A leucine that follows a pair of glycines on a loop marks this site on small ribosomal subunit protein uS8 from Candidatus Roizmanbacteria. The binder is a nanobody of 118 residues. All structures and binding effects described here come from computation, and none has been measured.

Target sequence: MSAHIDLAIRIKNGYLAQKDLIEGTYSRLNENIVAILKEEGYIKDFEVKTDKNKSTLAITLLYRDREPAVQNIKIHSRPGQRRYAKMEEVKSVRGGLGVALISTPKGVMTDRKSRAEKIGGEVLLSVW

Starting nanobody: QVQLVESGGGLVQAGGSLRLSCAASGFTSSIEAMAWFRRAPGKEREFVAAINWSDGETFYTDSVKGRFTISRDHAKNTVSLQMNSLRPEDTAVYYCATRFRGEHYIYWGQGTRVTVSA

Computed backbone of the complex, before any changes:
């Protein structure tokens, strides 16, 4: 339901508090989101930790010199106000400086991959 | 070693204009995008403007639309920000930022100070 919103808030707050490691709620959606964030350089790493049938995400935040890898996260799609884009409406974030994460029938992907595959979906969040 | 060198900051009266420049050097990958951010005293760094390097598409935060113009010079690997109709609330340290194609993080300049007096 609000899995991506909770994750986004925890990442943003973790960077504001200058933490090295944070915990996120596990979901398949959130695992897919952090995998993209790692690939795009917005986090250093993540790990799914399972204990007694309960899973969590251990997320290692990324700093370069003195700068957090994430400057901001904007949440687009929320319960009660879902945000969708057709394939021709998927736009770049800040000219390619950032990325948007889009939930599609083929999975969660970046705005760049969504345009390359010519598929639209639910615009979850943007990161820069 | 990647370097971003900002210039053009200074003191200006409200209603005035300044032009910021930022030159990128020391990179091996192609530039994907360049941008300007700013940090006012006591506030978080905020996005101002960006330009896609290949197609020149521009993006602005709402508070600067119609007053600021971002542009690029491919030959000099330089991004510029023409700031017109400046207001005291535009007072900040302005930072140049870039992302290179195939790289996964943003490089930052050291910043240039802009002060707009009433």
């Amino acid at each position: 339901m609000s899995a991506h919103i909770d994750l986004a808030i925890r990442i943003k707050n973790g960077y504001l508090a200058q933490k090295d490691l944070i915990e996120g709620t596990y979901s398949r959606l959130n695992e897919n989101i952090v995998a993209i964030l790692k690939e795009e350089g917005y986090i250093k790493d993540f790990e799914v930790k399972t204990d007694k049938n309960k899973s969590t995400l251990a997320i290692t935040l990324l700093y370069r010199d003195r700068e957090p890898a994430v400057q901001n996260i904007k949440i687009h799609s929320r319960p009660g106000q879902r945000r969708y884009a057709k394939m021709e409406e998927v736009k770049s974030v800040r000219g390619g400086l950032g990325v948007a994460l889009i939930s599609t029938p083929k999975g969660v992907m970046t705005d760049r991959k969504s345009r390359a595959e010519k598929i639209g979906g639910e615009v979850l969040l943007s990161v820069w | 070693q990647v370097q971003l060198v900002e210039s053009g900051g200074g003191l200006v009266q409200a209603g005035g204009s300044l032009r910021l420049s930022c030159a990128a050097s020391g990179f091996t990958s192609s530039i994907e995008a360049m941008a300007w951010f700013r940090r006012a005293p006591g506030k978080e760094r905020e996005f101002v403007a960006a330009i896609n390097w290949s197609d020149g598409e521009t993006f602005y935060t709402d508070s600067v639309k119609g007053r600021f113009t971002i542009s690029r010079d491919h030959a000099k690997n330089t991004v510029s920000l023409q700031m017109n109709s400046l207001r005291p609330e535009d007072t900040a340290v302005y930072y140049c930022a870039t992302r290179f194609r195939g790289e996964h993080y943003i490089y930052w300049g050291q910043g240039t100070r802009v002060t707009v007096s009433a």

Numbering runs sequentially along each chain and follows no antibody scheme. At the start, that leucine, target Leu97, touches binder Ala33, Ala35, Phe37, Arg99 and Ile106. CDR2 lies against target Arg94 and Gly95, while CDR3 reaches target Glu39, Glu40 and Arg64. Each step makes one or more swaps in the parent, the best nanobody so far, and is judged against it.

What does p.Ile106Tyr do in CDR3?

It is predicted to boost binding and becomes the parent. Isoleucine touches only target Leu97, whereas tyrosine also reaches Gln71 and Trp128. The broader ring plausibly covers enough surface to make up for binder Ala35 and Phe37 losing touch with that leucine.

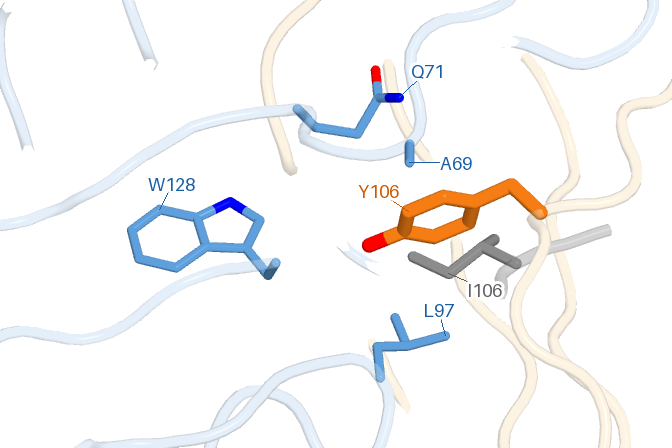
The swap p.Ile106Tyr, with the old side chain gray, the new one orange, and target Gln71, Leu97 and Trp128 blue. These views use one predicted model apiece and draw its polar contacts as dashes; the discussion ignores those that don't recur across predictions.

How does p.Glu32Gln/p.Asn52Leu/p.Phe59Glu/p.Glu103Gln fare?

It is far inferior by the score, so the parent stays. In the parent, Glu32, Asn52 and Phe59 line the target loop from Arg94 to Gly96, while Glu103 has no steady partner. The variant cannot be placed reliably, so contacts cannot show which swap matters.

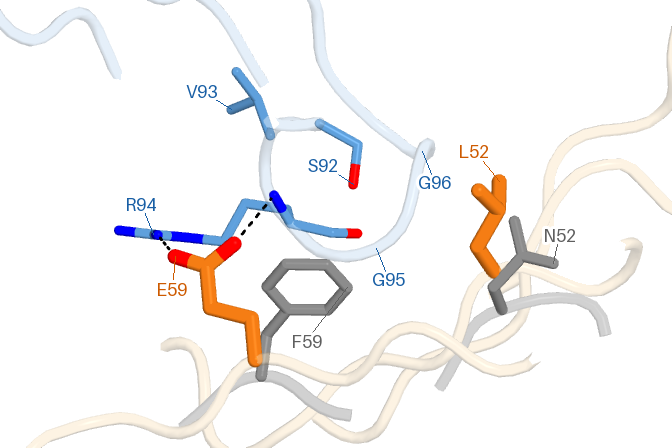
The swaps p.Phe59Glu and p.Asn52Leu with target Arg94, Gly95 and Gly96.

What about p.Phe59Met alone, in CDR2?

Predicted affinity is lower, and the swap is dropped. Phenylalanine rests on target Arg94 and Gly95, but methionine keeps only the arginine. A flexible chain may cover this loop less well than a flat ring, while offering no charge in return.

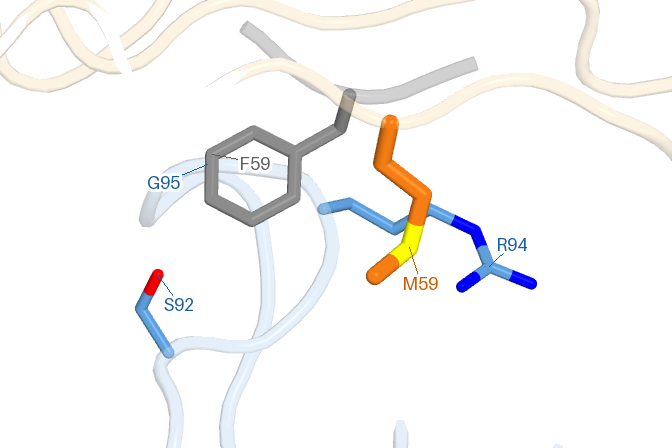
The swap p.Phe59Met with target Ser92, Arg94 and Gly95.

What follows from p.Tyr105Val/p.Tyr106Leu?

This CDR3 pair is predicted to diminish binding and is set aside. Binder Val105 still touches target Arg64, but Leu106 keeps only target Leu97, giving up Gln71 and Trp128. Reduced coverage may be the cost, though neither swap is tested alone.

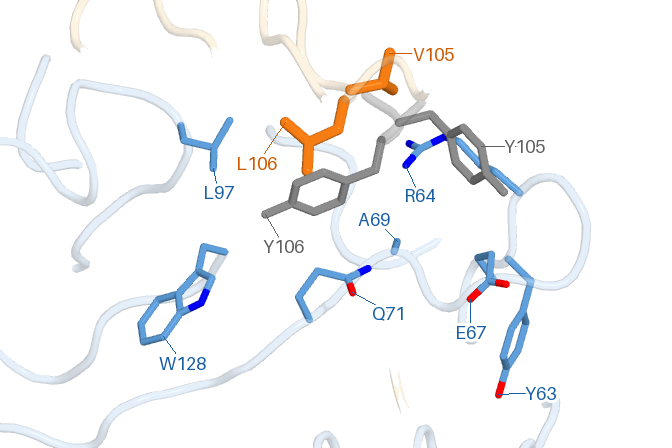
The swaps p.Tyr105Val and p.Tyr106Leu with target Arg64, Gln71, Leu97 and Trp128.

How does p.Phe59Asp/p.His104Arg/p.Tyr105Gly/p.Tyr106Leu compare?

It is superior by the score, and all four swaps carry forward. Binder Asp59 adds a salt bridge to target Arg94. Where binder His104 hydrogen-bonds to the backbone of target Glu40, the longer Arg104 reaches that of target Lys38, Ile43 and Lys44. Binder Gly105 gives up most of tyrosine's contact with target Arg64, but the backbone on either side now bonds to that arginine, perhaps helped by glycine's flexibility. Binder Leu106 covers less than tyrosine, while Ala35 and Phe37 regain target Leu97. The credit belongs to the combination.

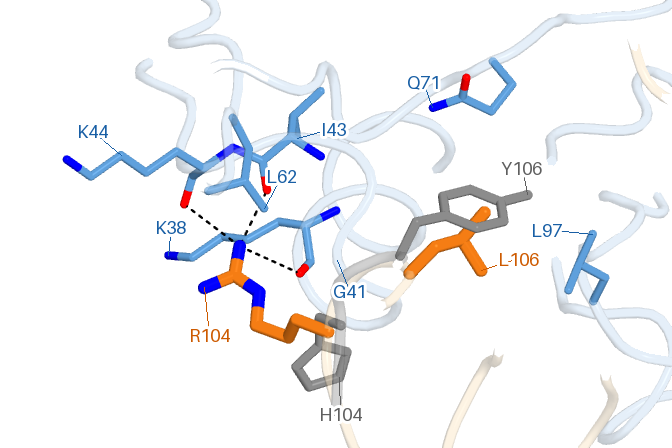
The swaps p.His104Arg and p.Tyr106Leu with target Lys38, Ile43, Lys44 and Leu97.

What happens with p.Arg104His/p.Gly105Thr?

Predicted affinity is lower, leaving the parent in place. Histidine trades arginine's backbone bonds for contacts with target Glu39 and Glu40. Threonine gains a hydrogen bond to target Arg64, but binder Leu106 loses its own, and binder Arg99 loses one to target Tyr42. The new bonds seem not to repay the old.

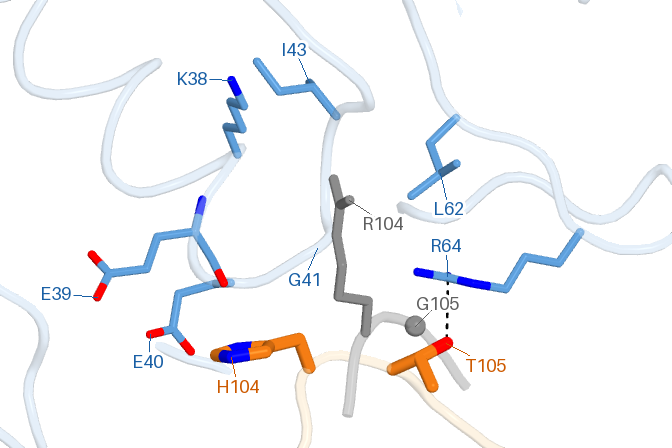
The swaps p.Arg104His and p.Gly105Thr with target Glu39, Glu40 and Arg64.

And p.Arg99Gln/p.Gly105Tyr, also in CDR3?

This step is inferior by the score and is not kept. Glutamine preserves arginine's contacts with target Leu97 but not its hydrogen bond to Tyr42. The new tyrosine lies on target Arg64 and bonds to Asp65, while binder Arg104 loses its backbone bond to target Arg64. Either loss could contribute.

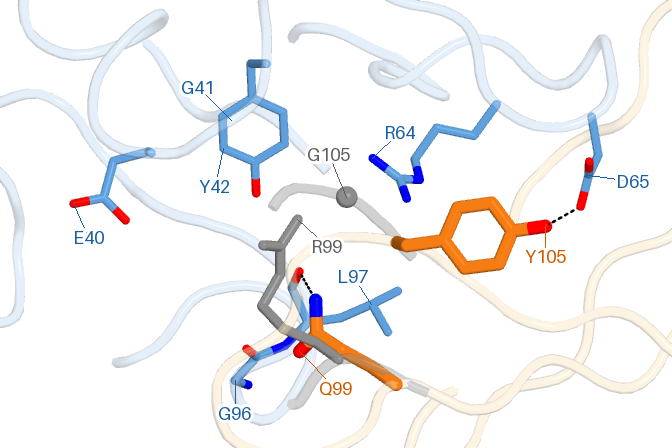
The swaps p.Arg99Gln and p.Gly105Tyr with target Tyr42, Arg64, Asp65 and Leu97.

What does p.Ala33Tyr/p.Asn52Leu do across CDR1 and CDR2?

It is predicted to diminish binding sharply, and the parent stands. Tyrosine keeps alanine's partners and adds hydrogen bonds to the backbone of target Gly95 and Gly96. Leucine cannot replace asparagine's side-chain bond to target Gly95 and makes no lasting contact. Binder Ala35 and Ala50 also lose their hold, so both crowding and the missing bond are plausible causes.

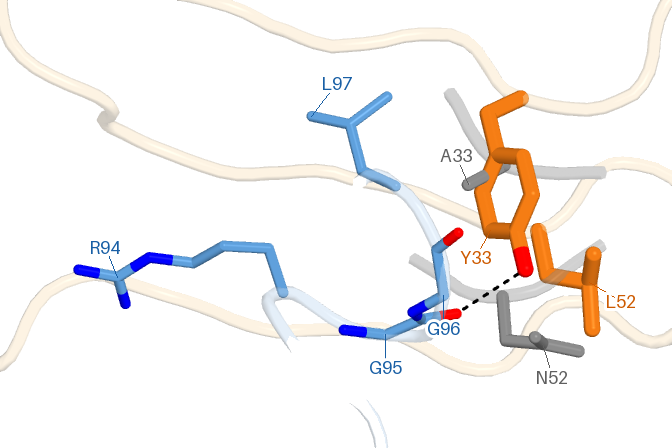
The swaps p.Ala33Tyr and p.Asn52Leu with the target loop from Arg94 to Leu97.

What is the effect of p.Gly105Asp by itself?

Predicted affinity is lower, so glycine stays. Aspartate forms a salt bridge with target Arg64, which glycine only grazes, but binder residues 104 and 106 both lose their backbone bonds to it. This suggests that the loop shape glycine allows is worth more here than an added charge pair.

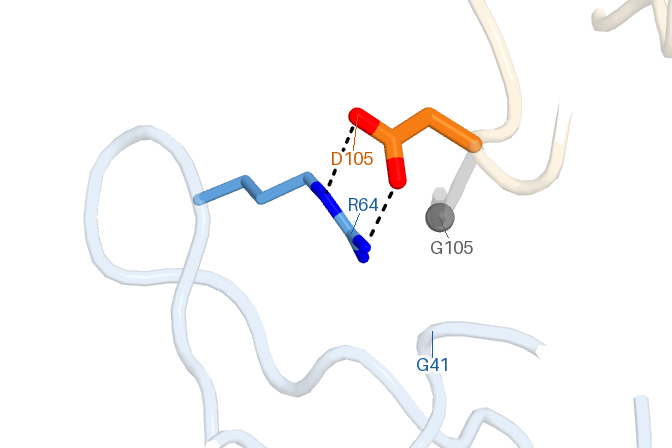
The swap p.Gly105Asp with target Gly41 and Arg64.

How does p.Asn52Asp turn out?

The variant is inferior by the score and is discarded. Aspartate still touches target Gly95, but the hydrogen bond now runs between the two backbones. Asparagine's amide can donate a hydrogen bond to a backbone carbonyl and a carboxylate cannot, which may explain the difference.

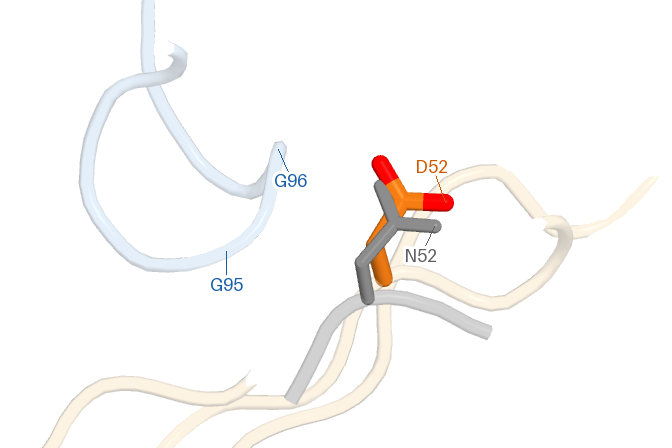
The swap p.Asn52Asp with target Gly95 and Gly96.

What comes of p.Asn52Phe/p.Asp59Phe/p.Arg99Lys/p.Gly105Arg?

Predicted affinity is much lower, and nothing carries forward. The phenylalanines forfeit the hydrogen bond to target Gly95 and the salt bridge to Arg94. Lysine loses the bond to target Tyr42, and the new arginine lies against target Glu67. The whole nanobody shifts, with its Ala33 and Ala35 leaving target Leu97, so no single swap can be blamed.

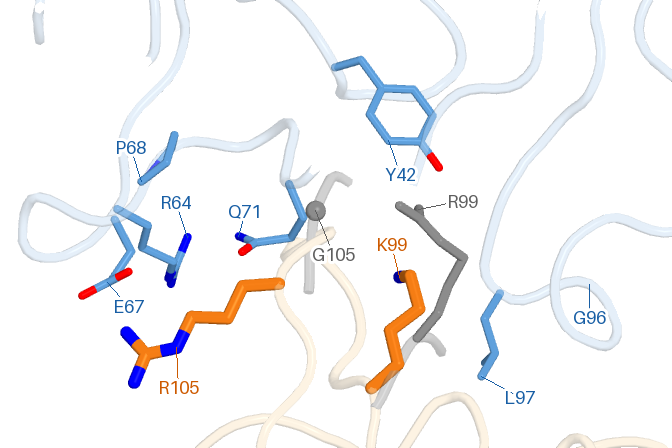
The swaps p.Arg99Lys and p.Gly105Arg with target Tyr42, Arg64, Glu67 and Leu97.

What if the only swap is p.Arg99Trp?

It is far inferior by the score, and arginine remains. Tryptophan rests against target Tyr42 and Leu97 but makes neither of arginine's hydrogen bonds, to the tyrosine or to the leucine's backbone. Binder Ala33, Phe37 and Ala50 lose contacts too. Bulk appears a poor substitute for those polar links.

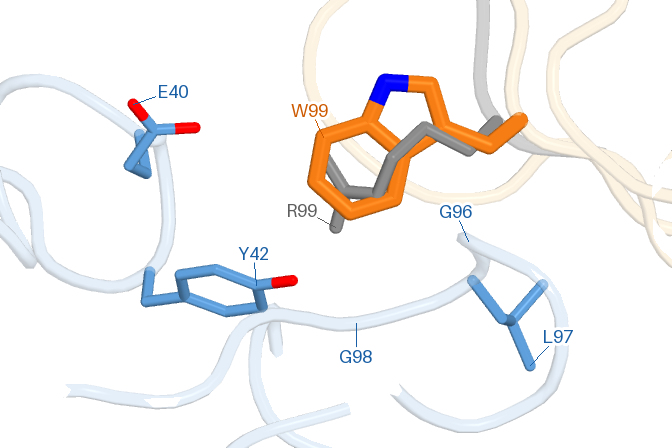
The swap p.Arg99Trp with target Glu40, Tyr42 and Leu97.

How does p.Ala35Phe fare in CDR1?

This swap is predicted to diminish binding greatly and is dropped. Alanine sits directly against target Leu97, and with phenylalanine no dependable arrangement of the complex emerges. A likely reading is that the space fits a methyl group but not a ring.

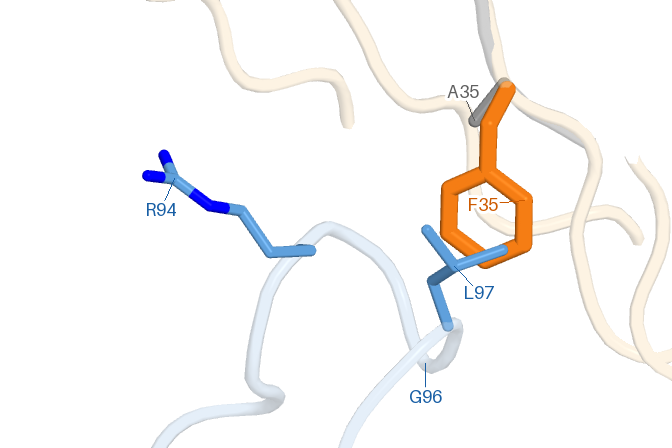
The swap p.Ala35Phe, laid onto the parent's pose, with target Arg94, Gly96 and Leu97.

Where does p.Asn52Lys/p.Asp59Phe/p.Arg99Gln/p.Leu106Ile lead?

Predicted affinity is far lower, so the parent is unchanged. The replaced residues bond to target Gly95, Arg94, Tyr42 and Arg64, respectively. Disturbing them together may remove too much support, but the variant's placement is too uncertain to tell.

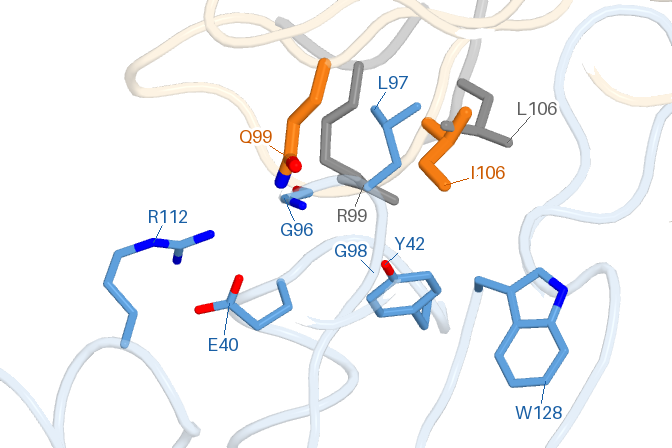
The swaps p.Arg99Gln and p.Leu106Ile with target Tyr42, Leu97 and Trp128.

What about p.Asn52His/p.Asp59Thr/p.Gly105His/p.Tyr107Asp?

By the score it is greatly inferior, and it is set aside. The step alters the CDR2 partners of target Gly95 and Arg94, along with CDR3 residues beside target Arg64. With no trustworthy model of the complex, there are no new contacts to explain the result.

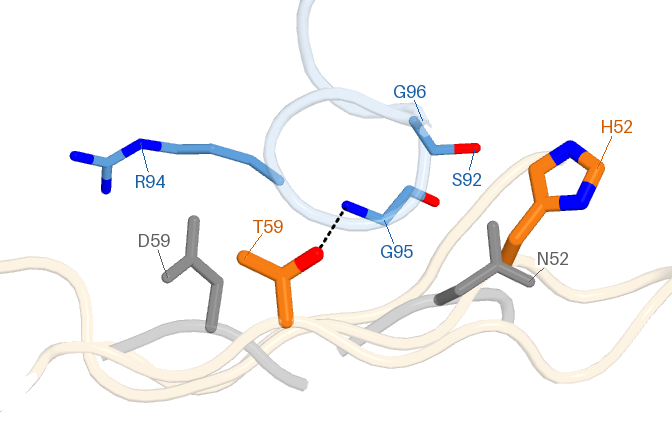
The swaps p.Asn52His and p.Asp59Thr with target Arg94, Gly95 and Gly96.

What does p.Arg99Phe do?

It is predicted to diminish binding steeply and is not kept. Phenylalanine only brushes target Gly96, Leu97 and Arg112, and arginine's hydrogen bonds are gone. Together with the tryptophan result, this suggests that the position needs a long, flexible hydrogen-bond donor.

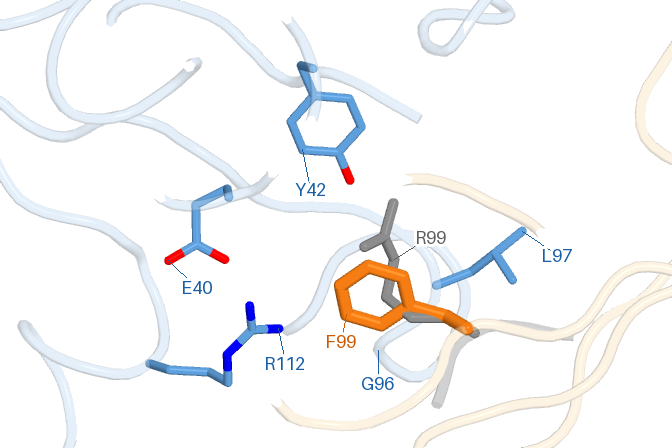
The swap p.Arg99Phe with target Tyr42, Gly96, Leu97 and Arg112.

How does p.Arg104His/p.Leu106Asn compare?

Predicted affinity is higher, and this becomes the parent. Histidine again gives up arginine's contacts to lie on target Glu39 and Glu40, bonding to the former's backbone. Asparagine loses leucine's backbone bond to target Arg64, but stays against target Leu97 and adds a hydrogen bond to its backbone. Binder Arg39 also gains a salt bridge to target Glu67. Since the same histidine appears in an inferior step, the asparagine may matter, but neither swap is isolated.

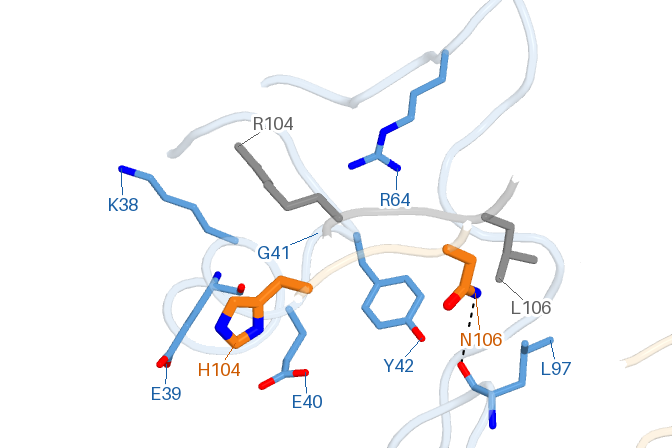
The swaps p.Arg104His and p.Leu106Asn with target Glu39, Glu40, Arg64 and Leu97.

What happens with p.Glu32Gly/p.Asp59Ala?

The pair is far inferior by the score, and the parent stays. Binder Glu32 and Asp59 form salt bridges with target Arg112 and Arg94, respectively, whereas glycine and alanine scarcely reach the target. Lost charge pairing is a likely cause, though each swap's share is unknown.

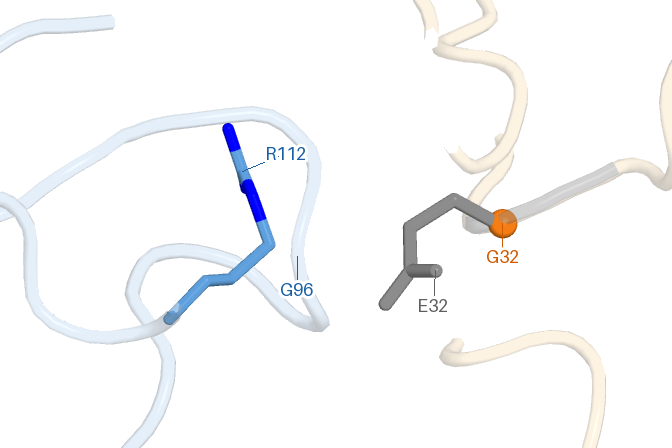
The swap p.Glu32Gly with target Gly96 and Arg112.

Which design ranks highest overall?

It is the starting nanobody with p.Phe59Asp/p.Tyr105Gly/p.Ile106Asn. Its predicted affinity is much higher than that of the start, and its interface is modelled with confidence.

Final sequence: QVQLVESGGGLVQAGGSLRLSCAASGFTSSIEAMAWFRRAPGKEREFVAAINWSDGETDYTDSVKGRFTISRDHAKNTVSLQMNSLRPEDTAVYYCATRFRGEHGNYWGQGTRVTVSA

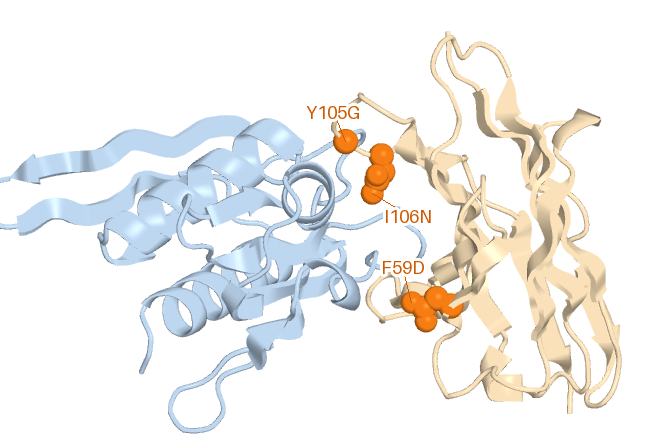
The whole final complex, with the target pale blue, the binder pale orange and side chains that differ from the start as orange spheres.

So what does this target want from a binder?

The predictions favor a close fit around target Leu97, built from small binder residues Ala33 and Ala35 and framework Phe37. Binder position 106 admits more than one solution: tyrosine outranks isoleucine, and the best design uses an asparagine that both touches the target leucine and bonds to its backbone. They also favor hydrogen-bond donors at binder Asn52, facing target Gly95, and binder Arg99, facing target Glu40 and Tyr42.

Around this center, the favored design sets binder Glu32 and Asp59 against target Arg112 and Arg94, and framework Arg39 and Arg45 against target Glu67. Binder His104 and a flexible Gly105 follow the target backbone at Glu39 and Glu40. The predictions argue against a bulky ring at binder position 35, aromatics at 99, replacing the amide at 52, stripping both acids from 32 and 59, and adding a side-chain contact at 105 at the expense of backbone hydrogen bonds.